Student: The target is a phosphotransferase from Actinomycetes.

Target sequence: PVAFIDFDLAAPGDPLEDLGYMAWTWCVASKPEFPPPAAQAAQLRPLADAYGLAPGRRPGLADAIVERQTRNMRFWHARLADVPEARERSAWSERERRYTLACGAAFLTALR

Starting minibinder: QPRRLLVSASPDDKEVIELAKAYAREHGATMVIVPLGPRRDEDAVAIIIRDSSGNLEELAEEILRSR

Structure prediction before any mutation:
């Protein structure tokens, strides 16, 4: 199991960071063998509901996914000289980010 | 503002689910379990516990230790 604790008032940073990481880990994937965007979007809604994400905060979930993908991309890009897998991991994060941005309208519609 | 513990686990992981249930009952916390997918080729659930007064760090440690 993997566990995250949300400390939305105690630390600087995005309070949706952990939810965004969980959503990217389990619900969102760019590879064609995975379900289409509408099916992935349908998984985001129950997760946001269970988290208690207010309607005005719902766009923030997609933003949090993109932010985590961006951070991963930058983290691995900075390690190209030192870590053999860094190029592949950075490129994968970039593809996932582009996919998530392209699906933004579908994800937002489903989160309403 | 309630604090939240987010756990991903197998739907068959009875020990983790029962730990979360016992915590929610004891502290009056809200617990929700939602399926995760369809991205992964294994089954998983998100267990989300919302609690404004309890010790979510202790629950998180207990869950991680159970595995």

Every structure, gain and loss discussed here is a computed estimate, not a measurement.

What happens when the binder takes valine 16 to methionine, alanine 44 to serine and leucine 56 to glutamate?

Tutor: The mutant ranks far lower than the start and has no reliable bound position. Binder Ala44 originally rests against target Trp26, while Val16 and Leu56 only graze the target. Added polarity may be unwelcome, but no single mutation can be blamed.

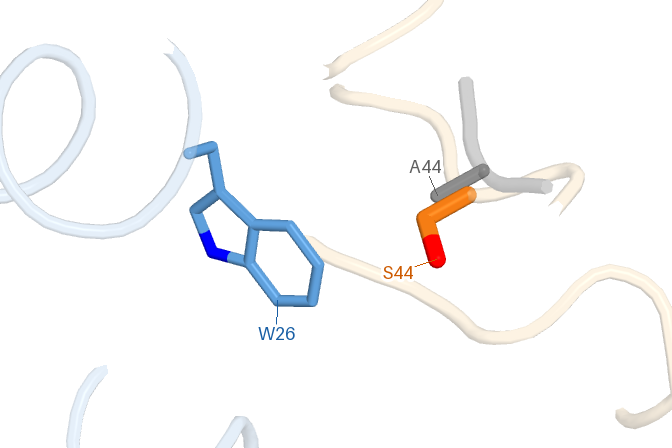
Alanine 44 to serine beside target Trp26, with the old side chain gray, the new one orange and the target blue. The close-ups each come from a single predicted structure, whose polar contacts are dashed; the discussion ignores those that don't recur across predictions.

Student: What about arginine 4 to valine with serine 8 to methionine?

Tutor: By the model, this is less likely to bind than the start. Met8 adds contact with target Met22, but the binder's first strand loses backbone hydrogen bonds to target Asp6 and Val2. Binder Arg39 also loosens its hold, and these losses plausibly outweigh the gain.

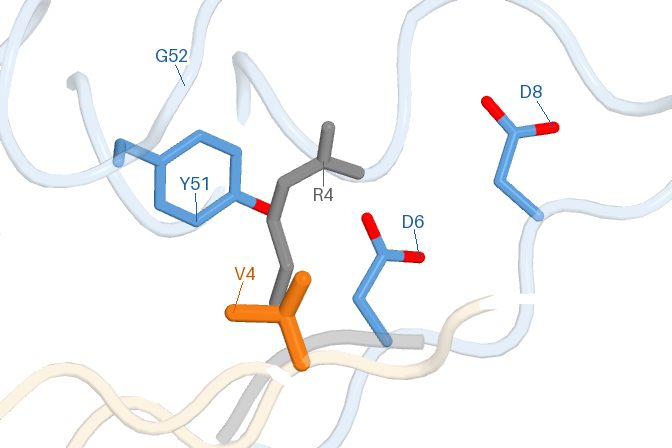
Arginine 4 to valine, with target Asp6, Asp8 and Tyr51.

Student: And proline 2 to glutamate with valine 7 to isoleucine?

Tutor: That ranks higher and becomes the current lead. Position 2 has no lasting contact either way, and Ile7 only brushes target Val2, Ala3 and Met22, where valine sat against Ala3. The benefit may be indirect, since binder Arg50 now hydrogen-bonds to the target backbone at Ala50 and touches Gly52.

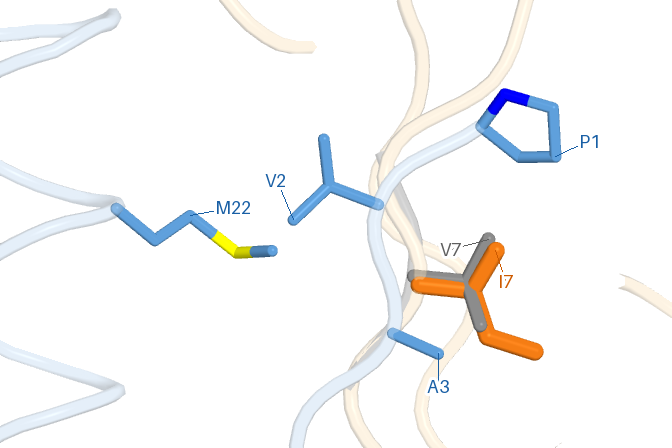
Valine 7 to isoleucine, with target Val2, Ala3 and Met22.

Student: How about glutamine 1 to glutamate, leucine 6 to tyrosine and arginine 50 to alanine?

Tutor: They rank far below the current lead, with no dependable placement. In the lead, Leu6 nestles among target Asp18, Leu19, Met22 and Tyr51. Tyrosine may be too large there, though losing the Gln1 or Arg50 side chain could also matter.

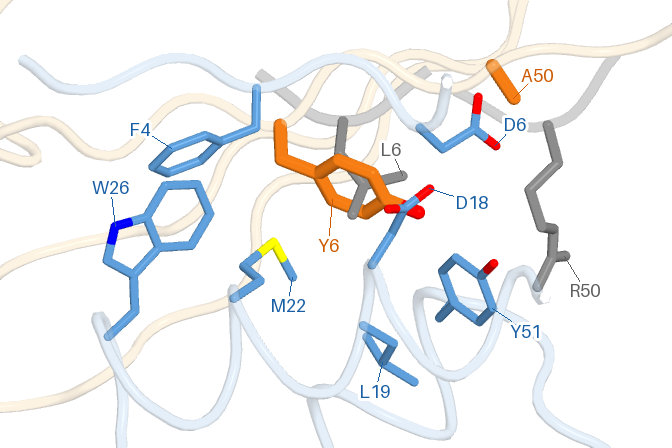
Leucine 6 to tyrosine and arginine 50 to alanine, with target Leu19, Met22 and Tyr51.

Student: Arginine 3 to threonine, valine 34 to phenylalanine and arginine 40 to tryptophan?

Tutor: The model makes binding far less likely. Phe34 extends its contact from target Pro46 to Leu47 and Ala50, but position 40 leaves target Trp26 for Glu33. Binder Arg39 also loses a salt bridge to target Glu96, so a disturbed loop may be the cost.

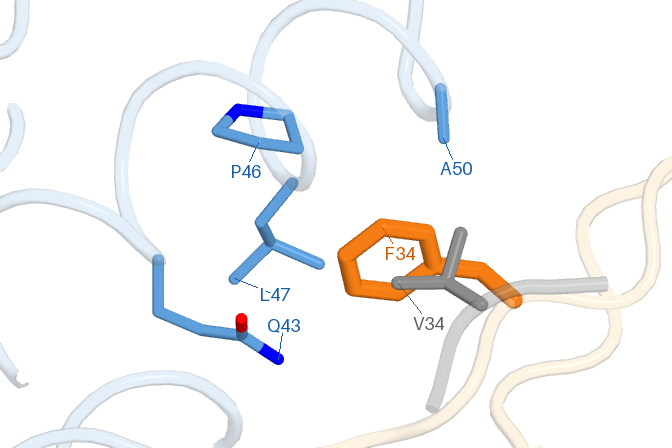
Valine 34 to phenylalanine, with target Pro46, Leu47 and Ala50.

Student: What of glutamate 2 to histidine, arginine 40 to phenylalanine and leucine 56 to tyrosine?

Tutor: This mutant ranks lower. His2 gains a hydrogen bond to target Asp8 and Tyr56 meets target Ile5, but position 40 again gives up target Trp26, merely skimming Phe34. An aromatic ring seems a poor substitute for that arginine.

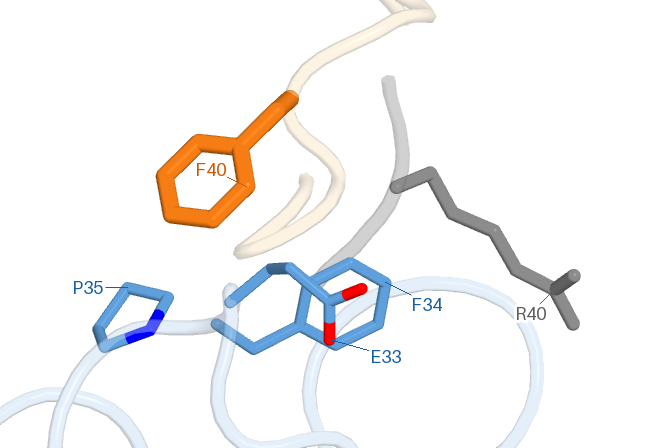
Arginine 40 to phenylalanine near target Glu33, Phe34 and Pro35, with the old binder overlaid on the new pose.

Student: Leucine 36 to threonine, arginine 50 to leucine and arginine 67 to glutamate?

Tutor: It ranks far lower, and no convincing complex emerges. The lead's Leu36 lies against target Trp26, which a smaller, polar threonine might cover poorly. Leucine at 50 also cannot make arginine's side-chain hydrogen bond.

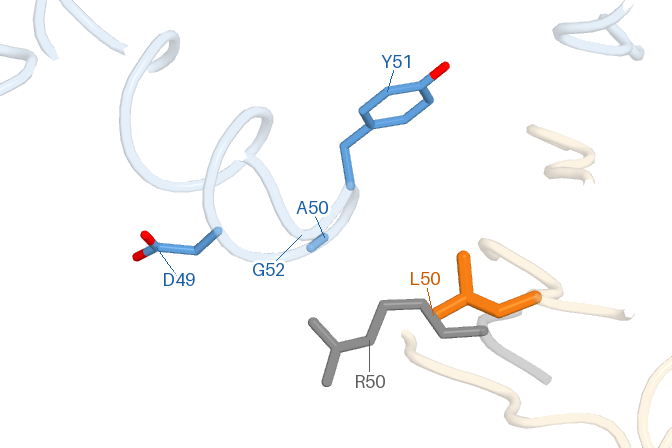
Arginine 50 to leucine, with target Ala50, Tyr51 and Gly52.

Student: How do serine 8 to phenylalanine, isoleucine 48 to methionine and alanine 60 to leucine fare?

Tutor: Binding is far less likely, by the model, and the binder's position is uncertain. Ser8 had sat lightly by target Met22 and Trp26, and Ile48 against target Ala50 and Tyr51. Longer side chains may crowd these spots.

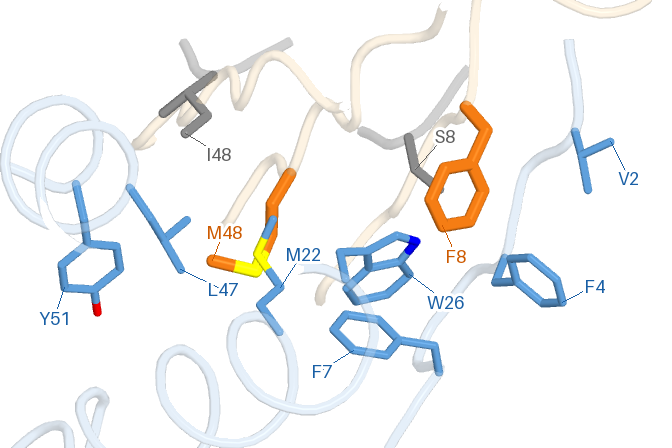
Serine 8 to phenylalanine and isoleucine 48 to methionine, with target Met22, Trp26 and Tyr51.

Student: And isoleucine 48 to leucine with arginine 50 to methionine?

Tutor: Far lower in rank again, without a trustworthy pose. Isoleucine's branching may suit target Ala50 and Tyr51, or methionine may miss arginine's polar interactions. The pair cannot be separated.

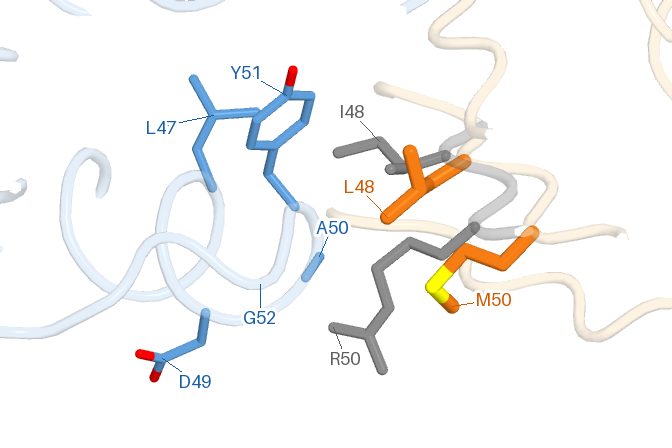
Isoleucine 48 to leucine and arginine 50 to methionine, with target Ala50, Tyr51 and Gly52.

Student: Glutamate 2 to asparagine with leucine 5 to methionine?

Tutor: That ranks lower. Position 5 moves from target Phe4 to Ile5, and binder Arg50 loses its hydrogen bond, while position 2 still has no lasting contact. Flexible methionine may seat the strand differently.

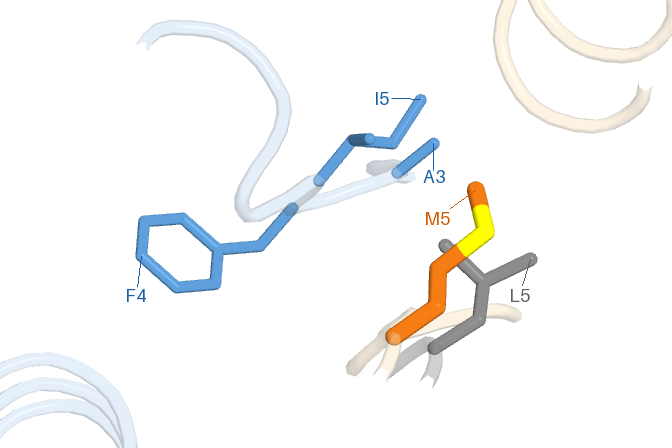
Leucine 5 to methionine, with target Ala3, Phe4 and Ile5.

Student: What about serine 8 to alanine, valine 16 to leucine and valine 32 to asparagine?

Tutor: The model finds this more likely to bind, so all three enter the current lead. Ala8 settles against target Trp26, which serine only grazed, and a methyl group plausibly suits that ring. Leu16 stays off the target and Asn32 keeps valine's contact with target Ala50, but either could contribute. Binder Arg50 loses its contacts, so they appear dispensable here.

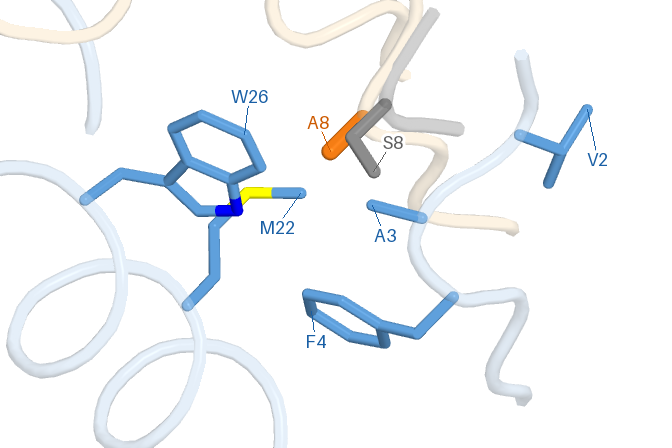
Serine 8 to alanine, with target Phe4, Met22 and Trp26.

Student: Proline 38 to valine with leucine 56 to phenylalanine?

Tutor: It ranks below the new lead. Val38 gains a backbone hydrogen bond to target Trp26 while losing Gln43, and Phe56 reaches target Phe7. The contacts do not readily explain the drop; perhaps proline's rigidity helps the loop.

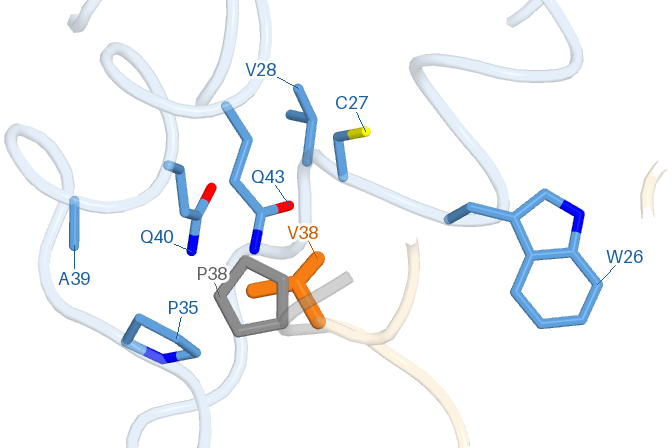
Proline 38 to valine, with target Trp26, Pro35 and Gln43.

Student: How about leucine 36 to tyrosine, glycine 37 to alanine and isoleucine 63 to alanine?

Tutor: This is far less likely to bind, by the model. Tyr36 hydrogen-bonds to the target backbone at Thr25 but loses leucine's contact with Met22. The whole binder shifts, parting its Leu6 from target Leu19 and its Val34 from target Pro46. Extra bulk in the loop may push it aside.

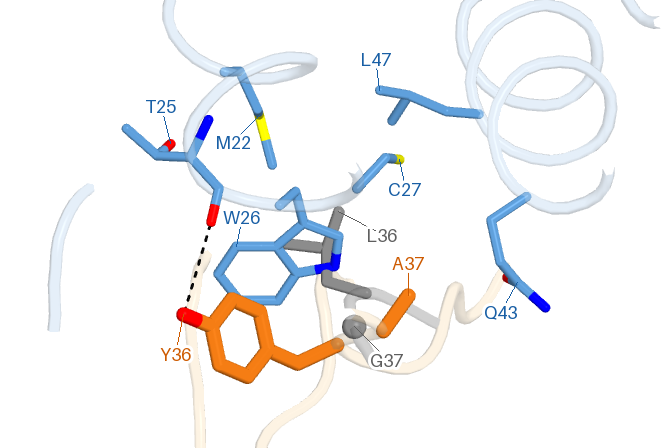
Leucine 36 to tyrosine and glycine 37 to alanine, with target Met22, Thr25, Trp26 and Gln43.

Student: And arginine 4 to valine, now with glutamate 57 to tyrosine?

Tutor: The mutant ranks far lower. Val4 still touches target Tyr51 but lacks arginine's hydrogen bond to its backbone, and position 57 moves from target Leu9 to Ile5. The first strand gains backbone bonds yet loses packing against target Phe7 and Leu9, apparently a poor trade.

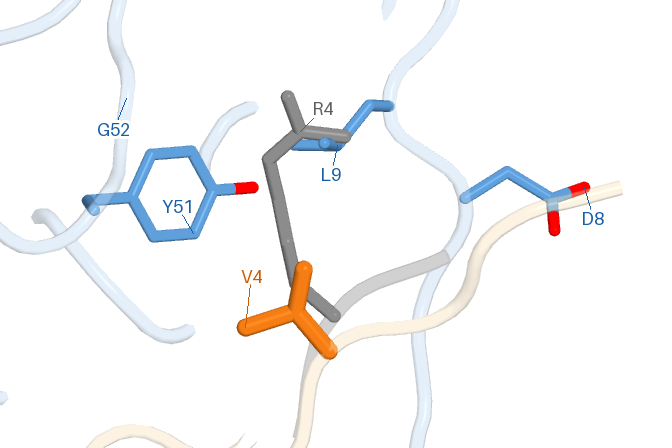
Arginine 4 to valine, with target Leu9, Tyr51 and Gly52.

Student: Arginine 3 to asparagine with leucine 56 to arginine?

Tutor: Binding becomes far less likely in the model. Asn3 loses arginine's contact with target Leu9, while neither residue at 56 engages the target. That small change hardly explains so large a fall.

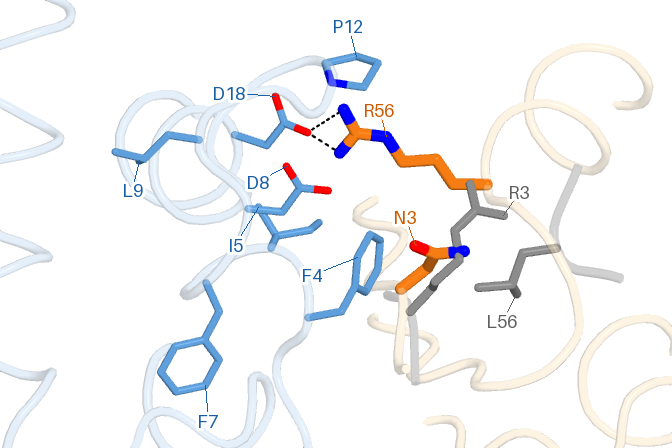
Arginine 3 to asparagine and leucine 56 to arginine, with target Ile5, Phe7 and Leu9.

Student: What of alanine 8 to phenylalanine, leucine 16 to isoleucine and alanine 60 to phenylalanine?

Tutor: They rank far lower. Phe8 touches target Phe4 and Met22 as well as Trp26, Phe60 retains alanine's contact with target Phe7, and Ile16 remains clear. The rings may be too bulky where alanine already reaches.

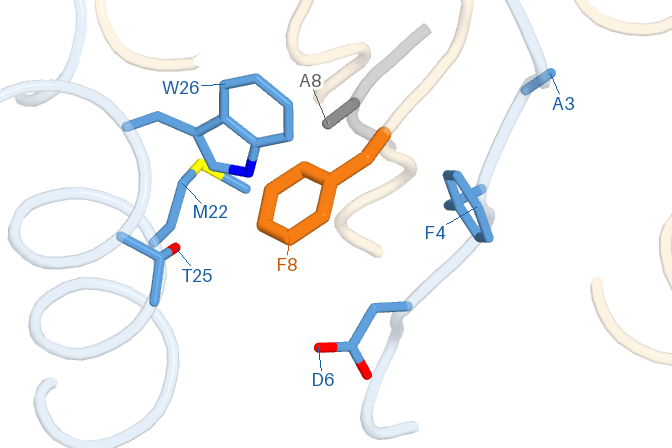
Alanine 8 to phenylalanine, with target Phe4, Met22 and Trp26.

Student: Alanine 46 to methionine with leucine 56 to isoleucine?

Tutor: By the model, it is far less likely to bind. Met46 keeps target Met22 and adds Leu47, and Ile56 gains target Phe7. The contacts leave the result unexplained, though strain within the binder is possible.

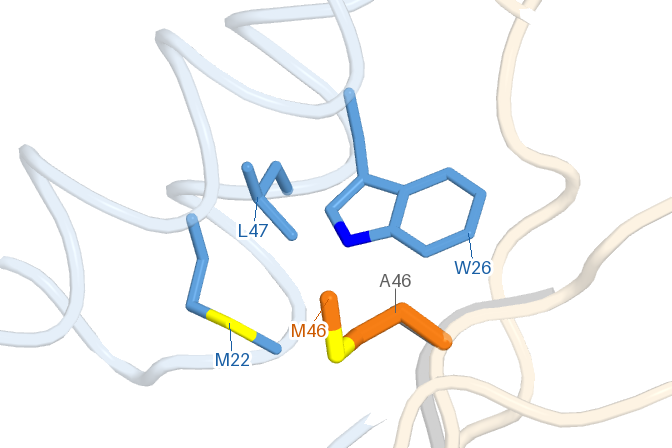
Alanine 46 to methionine, with target Met22, Trp26 and Leu47.

Student: Which design is best overall?

Tutor: The current lead, which ranks far above the start and has a confidently predicted interface. It carries proline 2 to glutamate, valine 7 to isoleucine, serine 8 to alanine, valine 16 to leucine and valine 32 to asparagine.

Final sequence: QERRLLIAASPDDKELIELAKAYAREHGATMNIVPLGPRRDEDAVAIIIRDSSGNLEELAEEILRSR

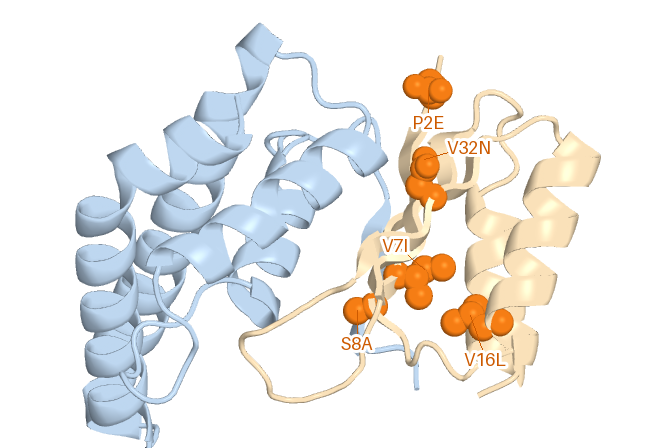
The final complex, with the target pale blue, the binder pale orange and side chains that differ from the start as orange spheres.

Student: So what does this target want from a binder?

Tutor: The predictions favor modest nonpolar side chains against its helices: binder Leu6 by target Leu19, Met22 and Tyr51; binder Val34 by target Pro46 and Leu47; and binder Ile48 by target Ala50 and Tyr51. Around target Trp26 and Met22, they favor binder Leu36 and alanines at 8, 44 and 46.

They also favor the binder loop of Gly37, Pro38, Arg39 and Arg40, which hydrogen-bonds to the target backbone around Trp26. In the binder's first strand, Arg4 bonds to the backbone of target Tyr51, while binder Arg3 and Leu5 cover target Leu9 and Phe7.

Mutants with aromatic rings at binder positions 6, 8, 34, 36 or 40 rank lower, as do all that replace Arg50 or Leu56, although these end up without steady target contacts. Because the mutations come in groups, each preference is an inference. Overall, the predictions favor keeping the loop and the snug nonpolar fit, and avoiding bulk added merely to touch more of the target.